Biochemist: The target is the peptidoglycan endopeptidase LytF from Bacillaceae.

Target sequence: MFKSEDKIVDYTLNIMNNVKYQLNIYDEKSLTFTNAGSTYYIFKQHGVDLKTKVASQQAEKGVQVQKEKLQKGDLIFLKQSGGSKIKYATIYIGNNEYVYLSDSGSVVKESLDSNWSKSNFVTAKRVL

Starting minibinder: SLLEEQMKIFKSKSKAEQAVSLRLFTALDVYYTKMEKSGKFKDPKAKKELKKAMKHIDKLIDLAEQHILSN

This is the structural model for those sequences.
Amino acid sequence: MFKSEDKIVDYTLNIMNNVKYQLNIYDEKSLTFTNAGSTYYIFKQHGVDLKTKVASQQAEKGVQVQKEKLQKGDLIFLKQSGGSKIKYATIYIGNNEYVYLSDSGSVVKESLDSNWSKSNFVTAKRVL
Amino acid sequence: SLLEEQMKIFKSKSKAEQAVSLRLFTALDVYYTKMEKSGKFKDPKAKKELKKAMKHIDKLIDLAEQHILSN
């Protein structure tokens, strides 16, 4: 039977084509969000209140998880390229992959093995 | 505090001006990070001040984003 983390991952993958990115917007009716607005929404739908729609504040929640011990539904936080500021909240979906709402306009799947992931990984947190 | 005064100014701006200000704050994060990585800040007092500035801009960005999304 489904665990909370499996439900969140399945839900995230199911709505992937319907979520839209828009700077400074949080709208549950149109599924239009900022990056961390999307993680706030997804976890809220599963009874988990991340307390904030700001990625770096979400990164302060839960229990830290080592990259080698990631499980489905763990949050992964990445910084903006060239900077130090945590800007991206993402959801680990297993198989060394995560998904996030990209500023390109849709949810994107990415590998932790990519150069971008290696360069910008900051921390991972378990909130489930 | 300086953070509180900066947020008072930020909140007084239009939504368009707030978006521009947030982009500027984000650019400062990149600039400070480049300064830190440059190795030019070898004096411990200078390093401490740079780290304070980096923490300050980190928090200002958080508060600005939070305000925009709550507005």

Structural biologist: Every structure here is computed, and every binding outcome is inferred from those structures rather than measured.

Biochemist: How does the first candidate, A19S/I68S, fare against the starting design?

Structural biologist: It is predicted to fare worse. The binder's Ile68, in helix 3, rests against the target's Asn24, which Ala19 in helix 2 only grazes. With both serines, no reliable pose emerges. Losing Ile68's nonpolar bulk may hurt, but the two effects cannot be separated.

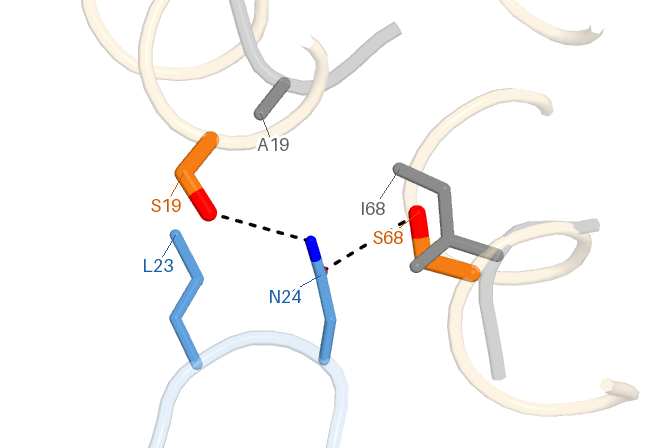
A19S/I68S near the target's Leu23 and Asn24, with old side chains gray, new ones orange and target residues blue. These views use one predicted model apiece and draw its polar contacts as dashes; the discussion ignores those that don't recur across predictions.

Biochemist: Does I68L enhance binding?

Structural biologist: Yes, it is predicted to, and this becomes the best design so far. Leucine lies against the target's Asn24 just as isoleucine does, so the contacts don't explain the gain. Leucine's greater preference for helices may contribute.

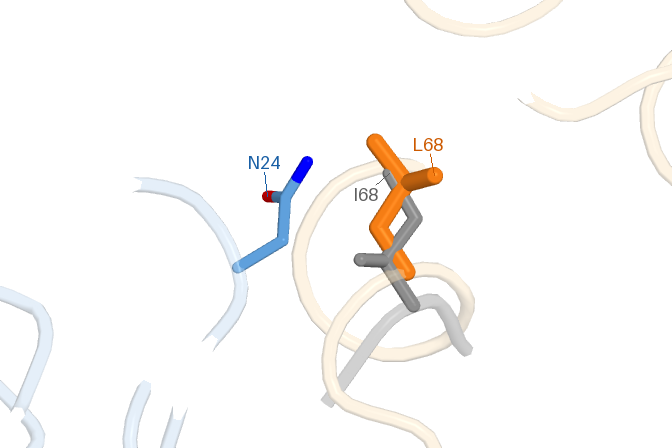
I68L beside the target's Asn24.

Biochemist: What is the expected outcome of D58H?

Structural biologist: Likely comparable, so Asp58 stays. From helix 3, it packs against the target's Lys85 and makes a salt bridge and a backbone hydrogen bond with it. Histidine keeps only the packing, but also touches and hydrogen-bonds to the target's Ser84. The binder's Asp29 meanwhile trades packing on Ser84 for a hydrogen bond. The new contacts may offset the losses.

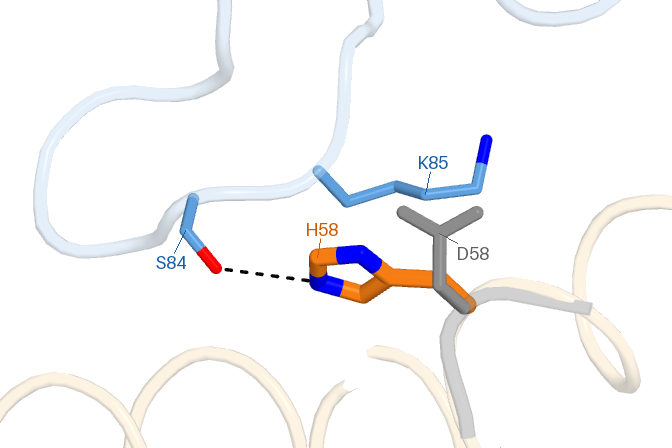
D58H with the target's Ser84 and Lys85.

Biochemist: Does A19N bring about stronger binding?

Structural biologist: Yes, stronger binding is predicted, and Asn19 is carried forward. Alanine has no consistent contact here, whereas asparagine hydrogen-bonds to the target's Asn24. Its longer side chain can both donate and accept hydrogen bonds, which plausibly suits a partner that is also an amide.

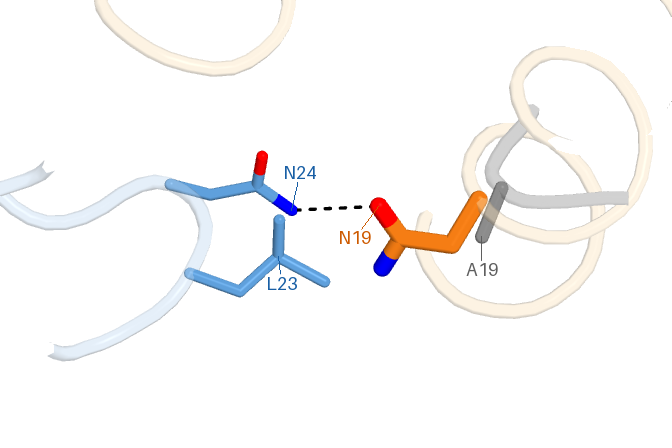
A19N near the target's Leu23 and Asn24.

Biochemist: Tighter or looser after D29A?

Structural biologist: Much looser, by prediction, so Asp29 stays. From helix 2, it hydrogen-bonds to the target's Gln80 and the backbone of Ser84 and Lys85, and packs against Lys85. Alanine's methyl group cannot form such bonds, and the complex no longer settles into a dependable pose. That suggests Asp29 anchors this target loop.

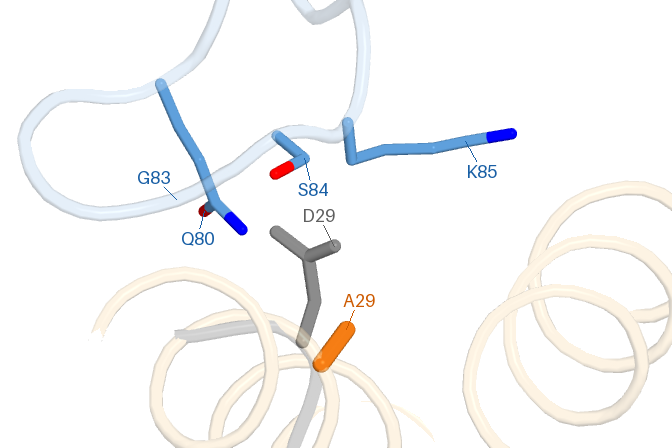
D29A laid onto the earlier design's pose, with the target's Gln80, Gly83, Ser84 and Lys85.

Biochemist: Would you call V30R beneficial, detrimental or neutral?

Structural biologist: Strongly detrimental in the prediction, and it is dropped. Val30 in helix 2 sits against the target's Gly82, where the absence of a side chain allows a close approach. The arginine candidate has no trustworthy pose. A long, positive side chain may be hard to fit against this lysine-flanked loop.

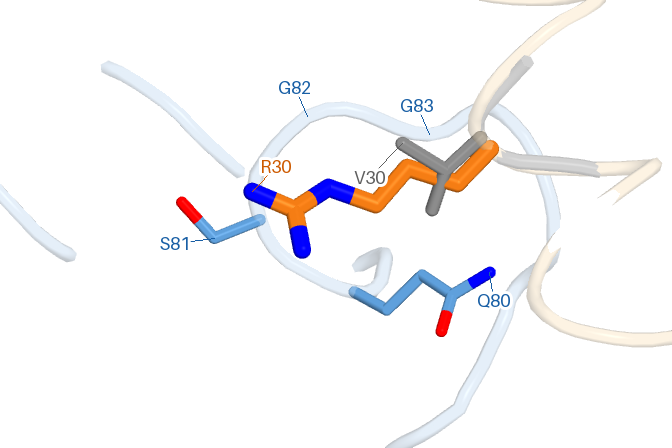
V30R laid onto the earlier design's pose, beside the target's Gln80, Ser81, Gly82 and Gly83.

Biochemist: How does D58N/E65W compare with the best design so far?

Structural biologist: It is predicted to fare far worse, and neither replacement is kept. In helix 3, Asp58 and Glu65 form salt bridges with the target's Lys85 and Lys87, respectively. This candidate removes both charges, adds a bulky ring and yields no convincing pose. Since histidine is tolerated at 58, losing that charge alone is an unlikely explanation, but neither replacement can be singled out.

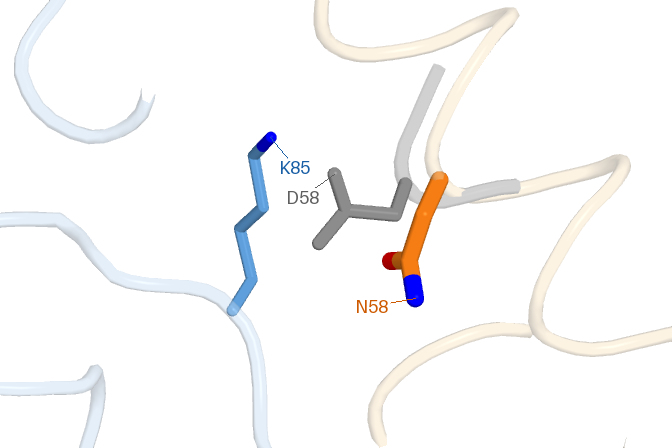
The D58N replacement laid onto the earlier design's pose, beside the target's Lys85.

Biochemist: Does T26E improve binding?

Structural biologist: Yes, according to the model, making it the best design so far. Thr26 in helix 2 only brushes the target's Gln80. Glutamate makes a backbone hydrogen bond with Gln80 and a salt bridge with the target's Lys87. Its extra reach probably lets it engage residues that threonine leaves largely unused.

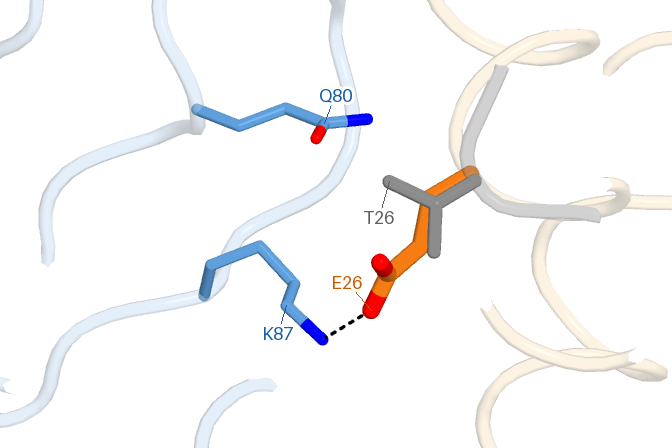
T26E with the target's Gln80 and Lys87.

Biochemist: What should we expect from D58W/I61A?

Structural biologist: Binding is likely impaired, so both are set aside. Tryptophan leans on the target's Ser84 and Lys85 but loses Asp58's salt bridge and hydrogen bond. Ile61 in helix 3 packs against Lys85, which alanine hardly reaches. The binder's Gln66 also moves from the target's Gln57 to Thr52 and the Lys53 backbone. A weaker hold on Lys85 is a plausible cause, with either replacement potentially responsible.

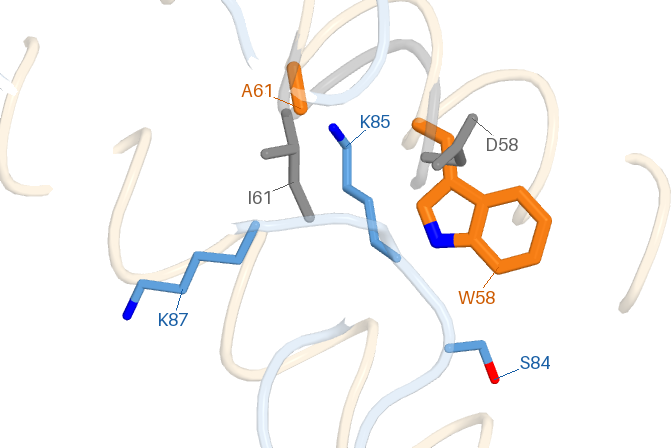
D58W/I61A near the target's Ser84, Lys85 and Lys87.

Biochemist: Does D29N strengthen binding?

Structural biologist: No, predicted binding weakens, and Asp29 remains. Asparagine keeps the hydrogen bonds to the target's Gln80 and the Ser84 and Lys85 backbone, and swaps packing on Ser84 for another hydrogen bond. However, the binder's Asp58 loses its salt bridge with Lys85. A charged carboxylate may hold this loop more firmly than a neutral amide of similar shape.

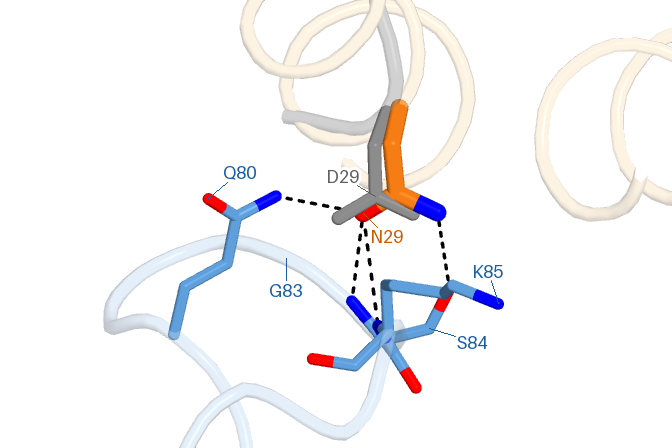
D29N with the target's Gln80, Gly83, Ser84 and Lys85.

Biochemist: Is binding tighter or looser with D29S?

Structural biologist: Looser in the model, so it is not kept. Serine loses all of Asp29's hydrogen bonds and only skims the target's Lys85. The binder's Glu26 also loses its bond to Gln80, and Asp58 its hydrogen bond and salt bridge with Lys85. Position 29 seems to need both reach and charge to support its neighbors' contacts.

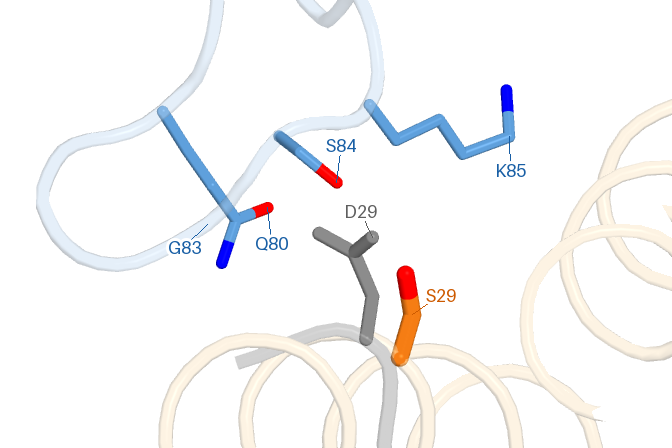
D29S with the target's Gln80, Gly83, Ser84 and Lys85.

Biochemist: Which label fits D62N: beneficial, detrimental or neutral?

Structural biologist: Detrimental, as computed, so Asp62 stays. From helix 3, it packs against the target's Val54 and Gln57, hydrogen-bonds to Ser56 and forms a salt bridge with Lys85. Asparagine keeps the Ser56 and Gln57 contacts, but loses Val54 and offers Lys85 only a hydrogen bond. The missing charge probably matters.

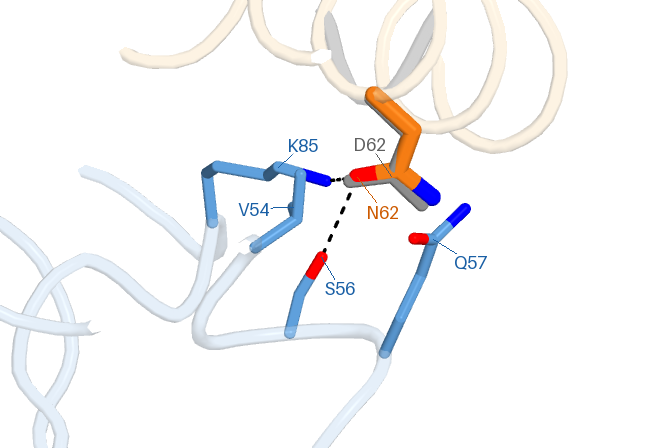
D62N among the target's Val54, Ser56, Gln57 and Lys85.

Biochemist: How does I61T fare against the best design so far?

Structural biologist: About equally in the prediction, and Ile61 is retained. Both residues pack against the target's Lys85. Threonine is smaller and more polar, but shares isoleucine's branching near the backbone, which apparently suffices for this contact.

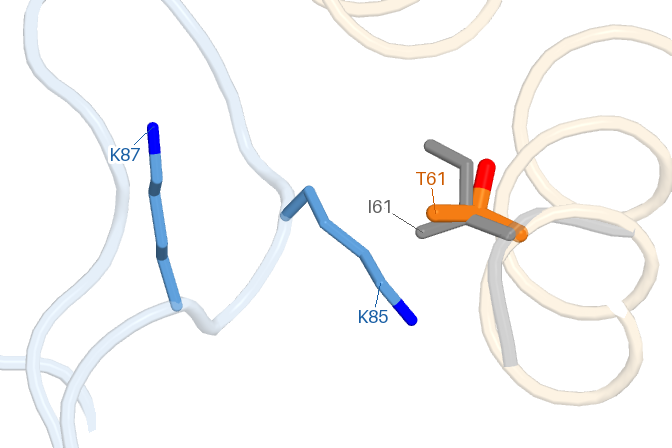
I61T near the target's Lys85 and Lys87.

Biochemist: Does L69N enhance binding?

Structural biologist: No, it is expected to reduce binding, so Leu69 stays. Near the end of helix 3, leucine nestles against the target's Asn24 and Lys53. Asparagine gives up both packing contacts for a hydrogen bond to the Lys53 backbone. Nonpolar bulk seems worth more here than that bond.

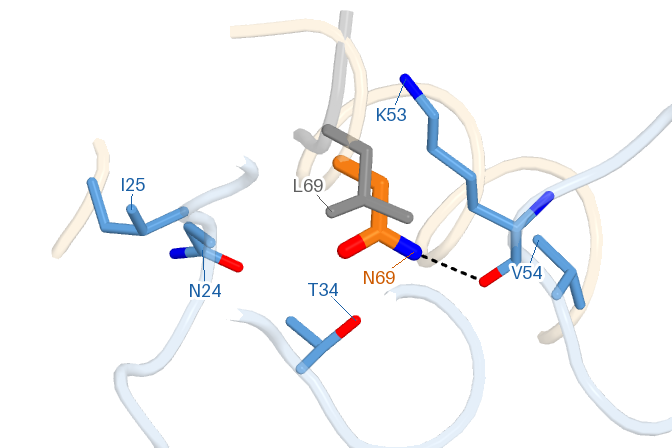
L69N near the target's Asn24, Ile25, Thr34, Lys53 and Val54.

Biochemist: What is the expected outcome of E26W/I57V?

Structural biologist: Likely improved, and both replacements carry forward. Trp26 keeps the backbone hydrogen bond with the target's Gln80 and trades the Lys87 salt bridge for packing against Gln80, Lys85 and Lys87. A broad aromatic ring can lie along the hydrocarbon stems of such side chains. Position 57, in helix 3, has no steady target contact with either residue. The new packing is a plausible explanation, but valine could contribute through the binder's fold.

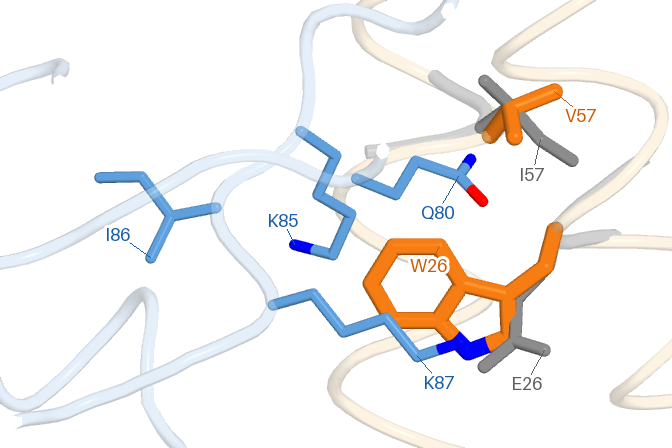
E26W/I57V with the target's Gln80, Lys85, Ile86 and Lys87.

Biochemist: Does D58I bring about stronger binding?

Structural biologist: No, modelled binding weakens, and Asp58 is kept. Isoleucine still touches the target's Lys85, but the salt bridge and backbone hydrogen bond disappear. Unlike histidine, it supplies no polar contact in exchange, so packing alone appears insufficient here.

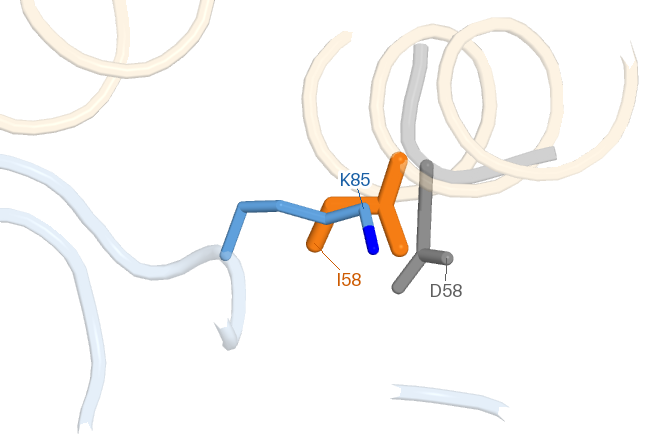
D58I beside the target's Lys85.

Biochemist: Which design is best overall?

Structural biologist: The one carrying A19N/T26W/I57V/I68L relative to the start. It is predicted to bind far better than the starting design, with a confidently modelled interface.

Final sequence: SLLEEQMKIFKSKSKAEQNVSLRLFWALDVYYTKMEKSGKFKDPKAKKELKKAMKHVDKLIDLAEQHLLSN

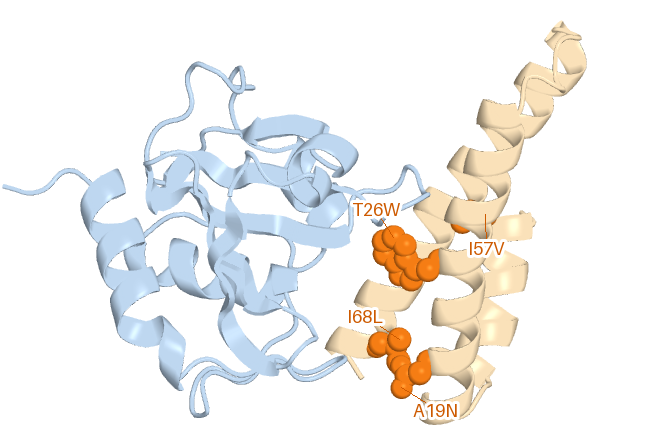
The final complex, with the target pale blue, the binder pale orange and side chains that differ from the start as orange spheres.

Biochemist: What does this target want from a binder?

Structural biologist: The predictions favor a close hold on the target's stretch from Gln80 to Lys87, especially Lys85. On binder helix 2, that means Asp29 bonding to the loop and compact Val30 against Gly82. Position 26 favors a larger residue than threonine: glutamate helps, and tryptophan, paired with Val57, does better. Thr33 also bonds to the target's Ser84, though no candidate tests it.

On helix 3, the predictions favor Asp62 against the target's Lys85, and a polar partner at 58, either aspartate or histidine. Position 61 accepts isoleucine or threonine. Glu65's salt bridge is absent from the final model, so its importance is uncertain. Around the target's Asn24, the preference is for a hydrogen-bonding Asn19 and nonpolar leucines at 68 and 69.

The predictions argue against neutralizing Asp29 or Asp62, putting arginine at 30, relying on packing alone at 58, or trading Leu69's packing for a hydrogen bond.